Redesigning a minibinder against a Pseudomonas winged helix protein

The target was a winged helix-turn-helix domain-containing protein from Pseudomonas sp. C2B4, possibly one domain of it: MTNFAEIPLQYPQCWRLDISNRILFDGVNQIHLTSIESVIVKSMLLKEDRVISKAELISSIGRDPDLYRGLQMSLSRLQIKFKKNAGGSHLFRTVRNRGYCLTQTIHINGGAISGGA

The starting design was an 86-residue minibinder: MKELIKAFKKYAKALKNFSDDFEKLKKKFAKALEKYGGSSDSDVAKVRSKLIKFYQGEDDDPDGIFDALEKLAKKNPDLYYVLHHQ

Predicted starting complex, target first:
């Protein structure tokens, strides 16, 4: 099989979110997300002003922001999982009195480039 | 009780700060739960079970851990206070 000669690409460190399979990957690492973790990442990613509040996150997982107390445990589990798979890097950070924002470049994998011949 | 509250505070702080010591502090909290109520205390056993299931991936929603903690905390006002003033 003849391999096309191509200039090696430099891959900037960025992540892709596969919503259907709940996978976050960067070409080397593959991080499987639970249902709630996938919603958290998607909600952080789609927030236009970059900062999503605790109440907004709780609402996005379908729970009452006034009653639900589990968000911090899910966020902690997700961050530790990411750090273990990404060389200690953080997926998100707390924005004091505002909420949370991503600290990684993430693209939704549903926009795959169509291959022109 | 004083040791259980201390273990819970350290665990809760590790959650809030996303500490690398998370697994170690989770285990210490689970051991403190066992020491406080023994293995036969149904309220303690329920908290430990829900915590284990969450981290094993058998339960994706951790909110039930807090319901179990509140039931346990009804036996101890100091734990109840700490639980509600995170």
């Amino acid at each position: 099989m003849t391999n096309f000669a191509e200039i090696p690409l430099q891959y900037p460190q960025c992540w892709r979110l596969d919503i259907s399979n709940r996978i976050l990957f960067d070409g080397v690492n593959q991080i499987h997300l639970t249902s709630i973790e996938s919603v958290i990442v998607k909600s952080m990613l789609l927030k236009e002003d970059r900062v999503i509040s605790k109440a907004e996150l709780i609402s996005s997982i379908g729970r009452d922001p006034d009653l639900y107390r589990g968000l911090q445990m899910s966020l902690s589990r997700l961050q530790i999982k990411f750090k273990k798979n990404a060389g200690g890097s953080h997926l998100f950070r707390t924005v004091r009195n505002r909420g949370y924002c991503l600290t990684q470049t993430i693209h939704i994998n549903g926009g795959a480039i169509s291959g022109g011949a | 009780m004083k040791e259980l509250i201390k273990a819970f505070k350290k665990y809760a702080k590790a959650l809030k700060n996303f500490s690398d010591d998370f697994e170690k502090l989770k285990k210490k909290f689970a051991k403190a739960l066992e020491k406080y109520g023994g293995s036969s205390d149904s309220d303690v056993a329920k908290v430990r079970s829900k915590l284990i299931k969450f981290y094993q991936g058998e339960d994706d929603d951790p909110d039930g851990i807090f319901d179990a903690l509140e039931k346990l905390a009804k036996k101890n006002p100091d734990l109840y206070y700490v639980l509600h003033h995170q």

The site centered on a target helix bearing Met73, Ser76, Arg77, Ile80 and Lys83, with Thr34, Ile36, Arg63, Tyr68 and Arg69 nearby. The binder covered its nonpolar patches with side chains such as Phe18, Phe54 and Phe66, and met its positive charges with aspartates and a glutamate. All structures and binding effects described here were computed, and would take experiments to confirm.

Design 1. For this binder, K16H, F54S and E70W together were predicted to hinder binding severely. No reliable pose emerged. In the starting binder, Phe54 had rested against the target's Met73 and Arg77, Glu70 had formed a salt bridge with Arg69, and Lys16 had only grazed Gln72. Serine cannot cover the surface of an aromatic ring and tryptophan has no charge, so either loss could have contributed.

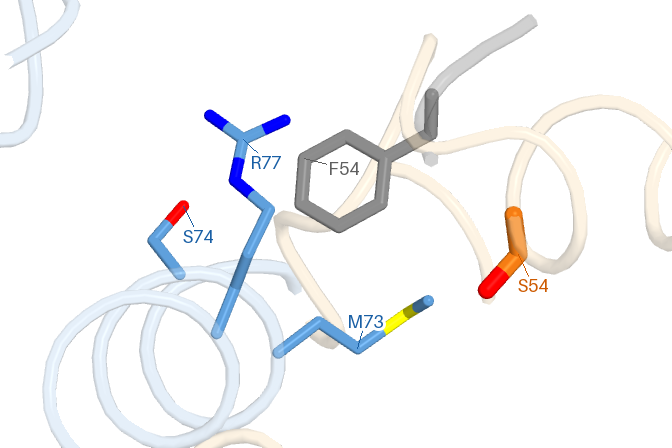
F54S laid onto the earlier pose near target Met73, Ser74 and Arg77, with the old side chain gray, the new one orange and target residues blue. Throughout, dashed lines are the polar contacts of just the one model drawn; the text follows the consensus of the predictions, so the two can differ.

Design 2. The computed effect of E23Y, F54N and E70Q was strongly unfavorable. Again the binder could not be placed with confidence. Its Glu23 had been marginal, just brushing the target's Lys84. As in the previous design, a small polar residue replaced the ring at 54 and the charge at 70 disappeared, so the two possible causes remained entangled.

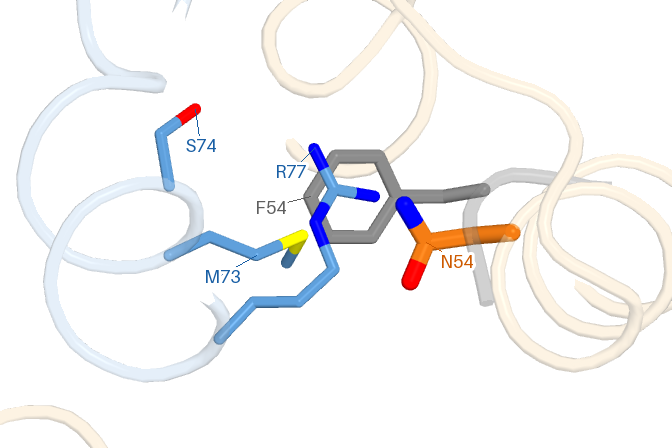
F54N beside target Met73, Ser74 and Arg77.

Design 3. Grafting E70D onto the starting design improved its predicted grip, and the change was carried forward. The binder's Glu70 had both lain against the target's Arg69 and paired with its charge, whereas Asp70 kept only the salt bridge. Aspartate is one carbon shorter and has less freedom to lose on binding, which may explain the gain.

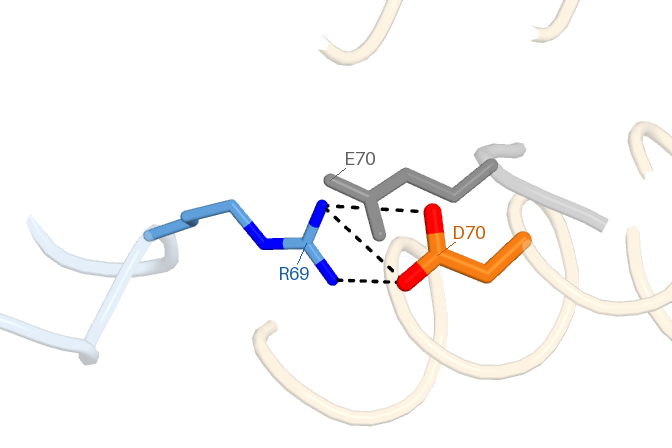
E70D beside target Arg69.

Design 4. F22V with Y55M was predicted to help binding, and both were kept. The binder's Phe22 had packed against the target's Ile80, but Val22 only skimmed Ile80 and Ser76. Met55 retained no lasting contact where Tyr55 had met Met73 and Arg77. Elsewhere, the binder's Tyr11 reached Met73, Leu15 reached Gln72, and Phe18 traded Gln79 for Tyr100, while Glu23 lost a salt bridge to Lys84. Removing bulky rings may have let neighboring residues settle better, though neither change was tested alone.

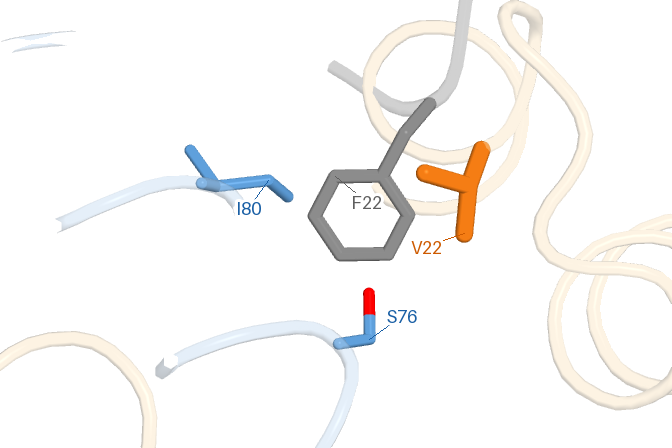
F22V beside target Ser76 and Ile80.

Design 5. Combining P62S, I65T and F66Y was highly unfavorable in the model. The binder's Ser62 kept proline's contacts with the target's Gly70 and Met73, and added hydrogen bonds to Tyr68, Ser74 and the Gly70 backbone. Tyr66 lay against Arg69 and Met73 as phenylalanine had. However, Thr65 hardly reached Met73, which isoleucine had covered, and the binder's Tyr11 also lost hold of it. New hydrogen bonds apparently did not make up for poorer nonpolar cover, and losing proline's rigidity may have added to the cost.

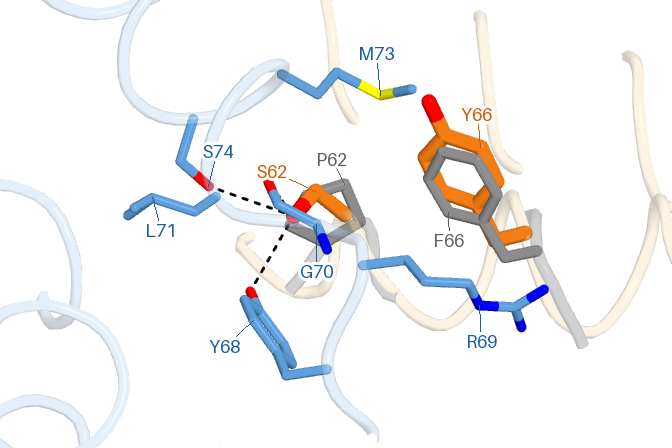
P62S and F66Y among target Tyr68, Arg69, Gly70, Met73 and Ser74.

Design 6. Adding D60V, D61M and P62L to the best design so far greatly loosened its predicted grip. The complex had no dependable pose. The binder's Asp60 had hydrogen-bonded to the target's Thr34 and the backbone of Ser35 and Ile36, and formed a salt bridge with Arg77. Asp61 had paired with Arg63 and hydrogen-bonded to Tyr68, while Pro62 had sat against Gly70 and Met73. Nonpolar side chains cannot replace those polar bonds, a likely reason for the result.

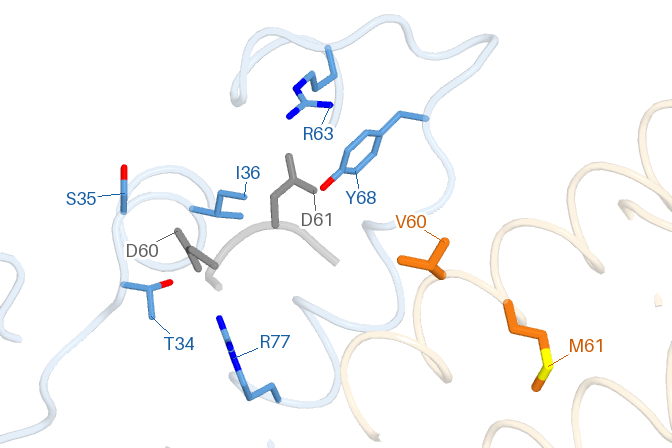
D60V and D61M laid onto the earlier pose near target Thr34, Ser35, Ile36, Arg63, Tyr68 and Arg77.

Design 7. On its own, K26F was predicted to hinder binding. The binder's Lys26 had made no lasting contact, and Phe26 now reached the target's Met73. Meanwhile the binder's Tyr11 and Leu15 both left Met73, and Leu15 shifted from Gln72 to Ser76. Despite other gains at Gln72 and Gln79, the ring seemed in this setting to displace useful packing.

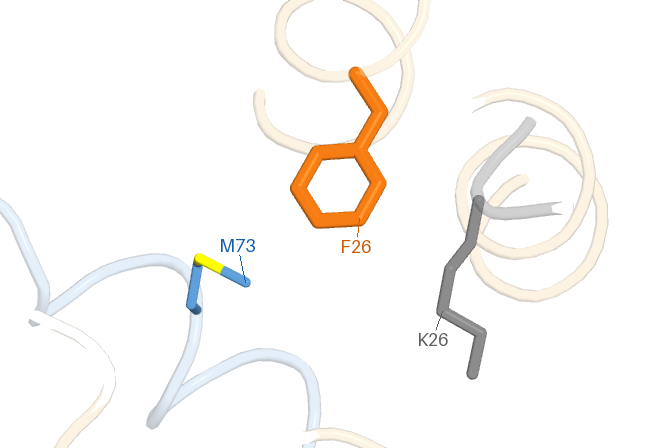
K26F near target Met73, with the old binder laid onto the new pose.

Design 8. The modelled effect of F54E and F66D was very unfavorable. No convincing complex formed. Both binder phenylalanines had covered the target's Met73, with Phe54 also against Arg77 and Phe66 against Arg69. Acids might seem natural partners for those arginines, but they would also put charge against a methionine. These positions probably needed nonpolar surface more than additional charge.

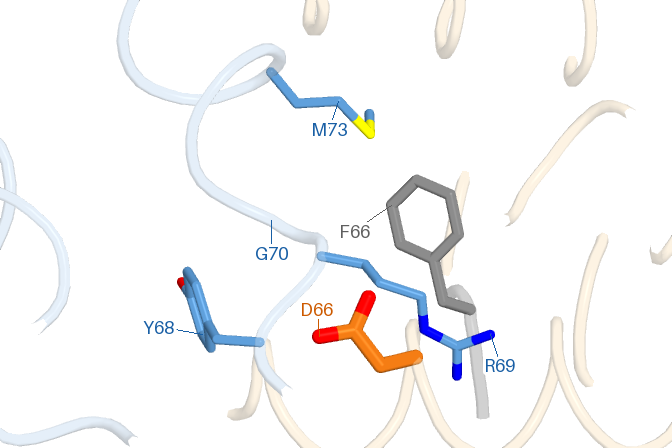
F66D laid onto the earlier pose near target Tyr68, Arg69, Gly70 and Met73.

Design 9. Grafting K10N, A12Q and V44A onto the best design so far tightened its computed grip, and all three were retained. None of these binder positions held a steady target contact before or after, and the binder's Leu15 lost its packing against the target's Gln72. The contacts did not explain the improvement.

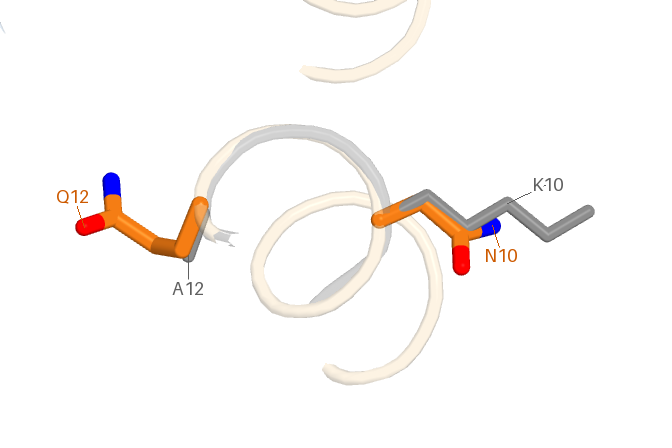
K10N and A12Q, with no target residue close enough to be drawn.

Design 10. For this binder, E23D, D63R and H84Q were expected to harm binding badly. The pose became uncertain. The binder's Glu23 had lain against the target's Ile80, and His84 had grazed Arg69. Asp63 had touched Tyr68 and accepted hydrogen bonds from the backbone of Arg69 and Gly70. Arginine cannot accept those bonds and would bring positive charge to an already positive region, making D63R a plausible but unproven cause.

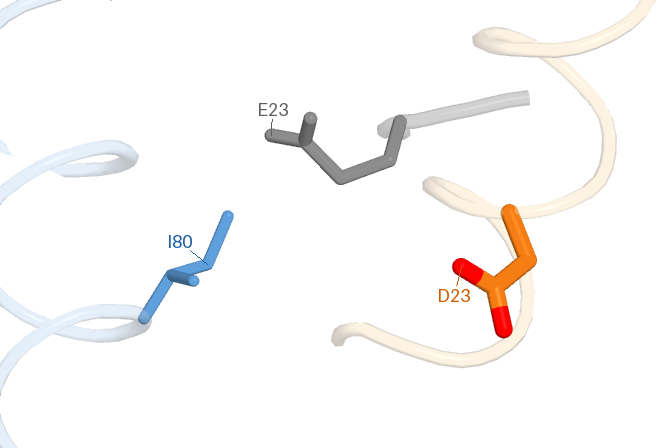
E23D laid onto the earlier pose near target Ile80.

Design 11. Y11R with D61I was strongly unfavorable by prediction. It yielded no trustworthy pose. Arginine put a charge where the binder's Tyr11 had covered the target's Met73. Isoleucine could in principle preserve Asp61's packing against Ile36 and Tyr68, but not its salt bridge to Arg63 or hydrogen bond to Tyr68. Either mismatch could have been responsible.

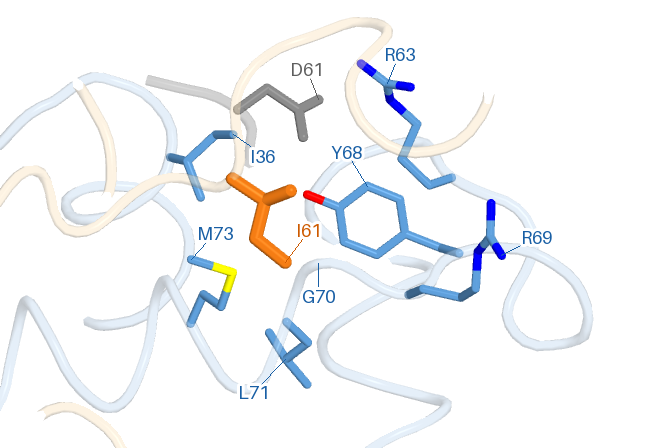
D61I laid onto the earlier pose near target Ile36, Arg63 and Tyr68.

Design 12. Introducing K16Q and V22T left the predicted grip about the same, and neither was kept. The binder's Gln16 brushed the target's Gln72 as lysine had. Thr22, similar in shape to valine, still met Ile80, suggesting that this position tolerated a hydroxyl group.

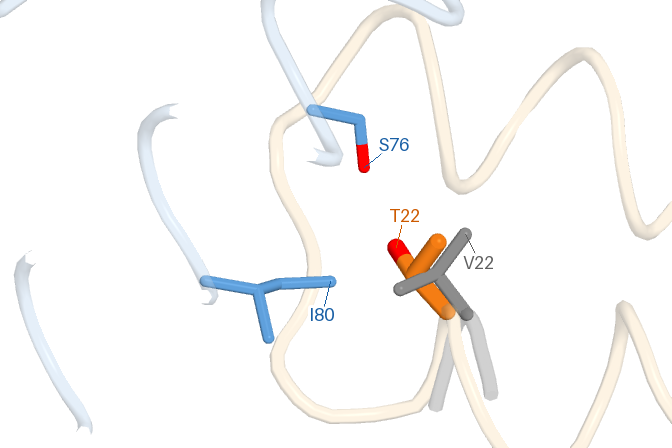
V22T beside target Ser76 and Ile80.

Design 13. Together, E23S, D60L and D70A were predicted to weaken binding sharply. The binder found no reliable placement. Leucine could not supply Asp60's hydrogen bonds around the target's Thr34 or its salt bridge to Arg77. Alanine removed the charge paired with Arg69, and serine offered less reach toward Ile80. As in design 6, losing Asp60 was a likely contributor, though it was not isolated.

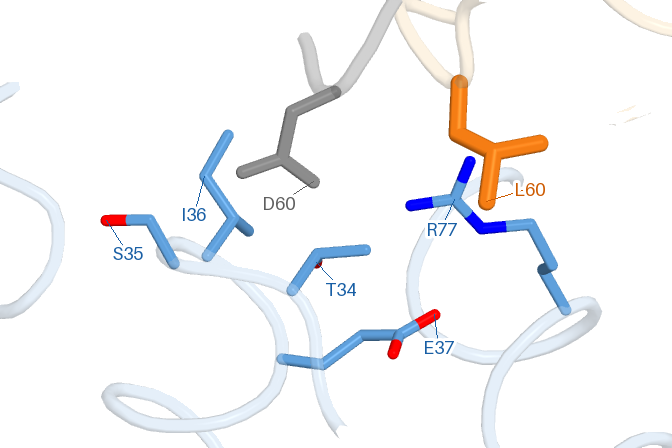
D60L laid onto the earlier pose near target Thr34, Ser35, Ile36 and Arg77.

Design 14. The computed effect of L15M, E23V and K26F was favorable, and all three were carried forward. The binder's Met15 kept leucine's backbone hydrogen bond to the target's Gln72 and its contact with Met73, and also reached Ser76. Val23 met Ile80 with a nonpolar side chain in place of an acid, and Phe18 regained Gln79. Unlike in design 7, Phe26 made no lasting contact and position 15 stayed on Met73. The ring's effect thus seemed to depend on its surroundings, and no single change could be credited.

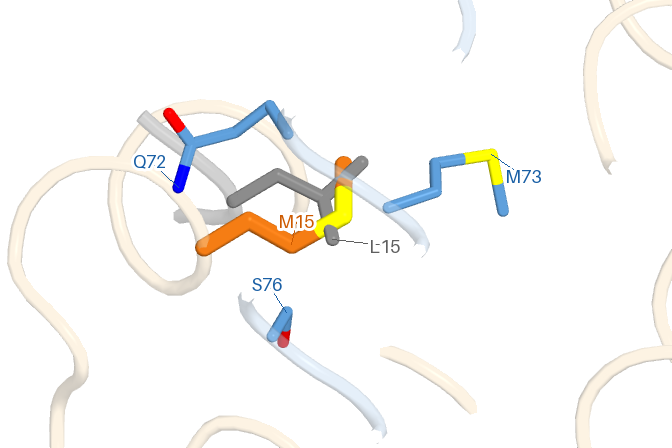
L15M beside target Gln72, Met73 and Ser76.

Design 15. Grafting P62Y and D67S onto the best design so far greatly weakened its modelled grip. The binder's Tyr62 kept proline's contacts, added the target's Ile36 and Ser74, and hydrogen-bonded to Arg77. But neighboring Asp61 lost its hold on Ile36, Arg63 and Tyr68, and Ser67 lacked aspartate's salt bridge to Arg69. The large ring may have crowded out Asp61, so its extra contacts came at a price.

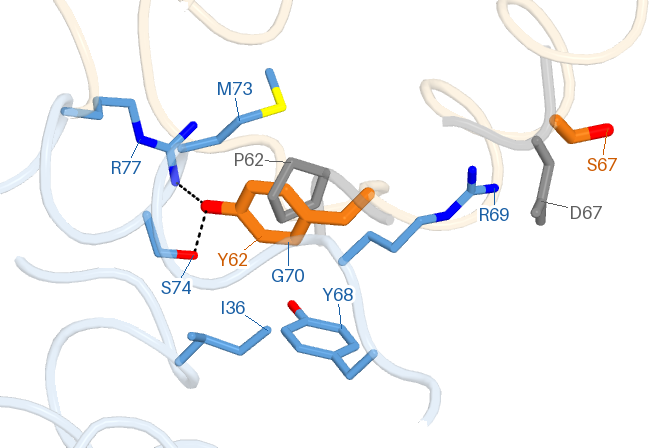
P62Y and D67S among target Ile36, Tyr68, Arg69, Gly70, Met73, Ser74 and Arg77.

Design 16. For this binder, I65V was predicted to be roughly neutral, and it was not kept. Valine, smaller but still nonpolar, continued to cover the target's Met73. The binder's Asp63 lost its contacts with Tyr68, Arg69 and Gly70 at no evident cost, a caution against treating those contacts as essential.

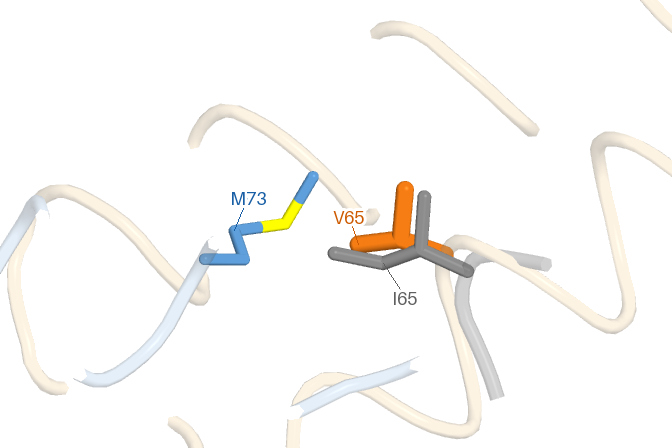
I65V beside target Met73.

The best design overall was design 14, with a confidently modelled interface and far better predicted binding than the start. It carried K10N, A12Q, L15M, F22V, E23V, K26F, V44A, Y55M and E70D: MKELIKAFKNYQKAMKNFSDDVVKLFKKFAKALEKYGGSSDSDAAKVRSKLIKFMQGEDDDPDGIFDALDKLAKKNPDLYYVLHHQ

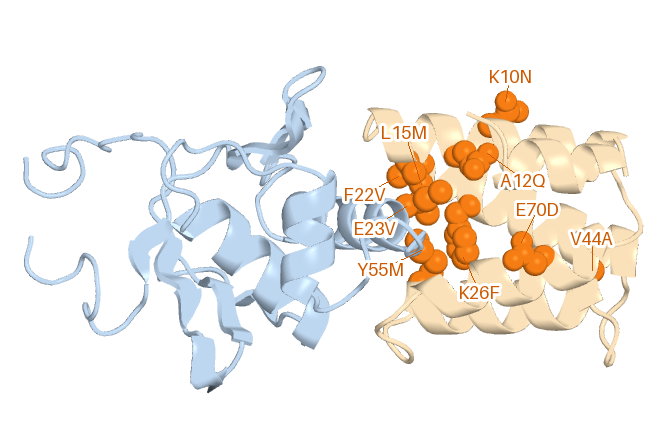
The whole final complex, with the target pale blue, the binder pale orange and side chains that differ from the start as orange spheres.

The predictions favored nonpolar cover for the target's Met73, supplied by the binder's Met15, Phe54, Pro62, Ile65 and Phe66, with valine also acceptable at 65. Small branched side chains at binder positions 22 and 23 suited the target's Ile80, and Phe18, never varied, lay against Leu75, Phe92 and Tyr100. Around this core they favored aspartates on the binder: Asp60 for the target's Thr34 and Arg77, Asp61 for Arg63 and Tyr68, and Asp67 and Asp70 for Arg69, with the untested Asp20 facing Lys83.

The predictions disfavored polar or charged replacements for Phe54 and Phe66, nonpolar replacements for Asp60 and Asp61, a positive charge at binder position 63, and bulk that displaced existing contacts. Most of these warnings came from combined changes, so they were less certain for any single position.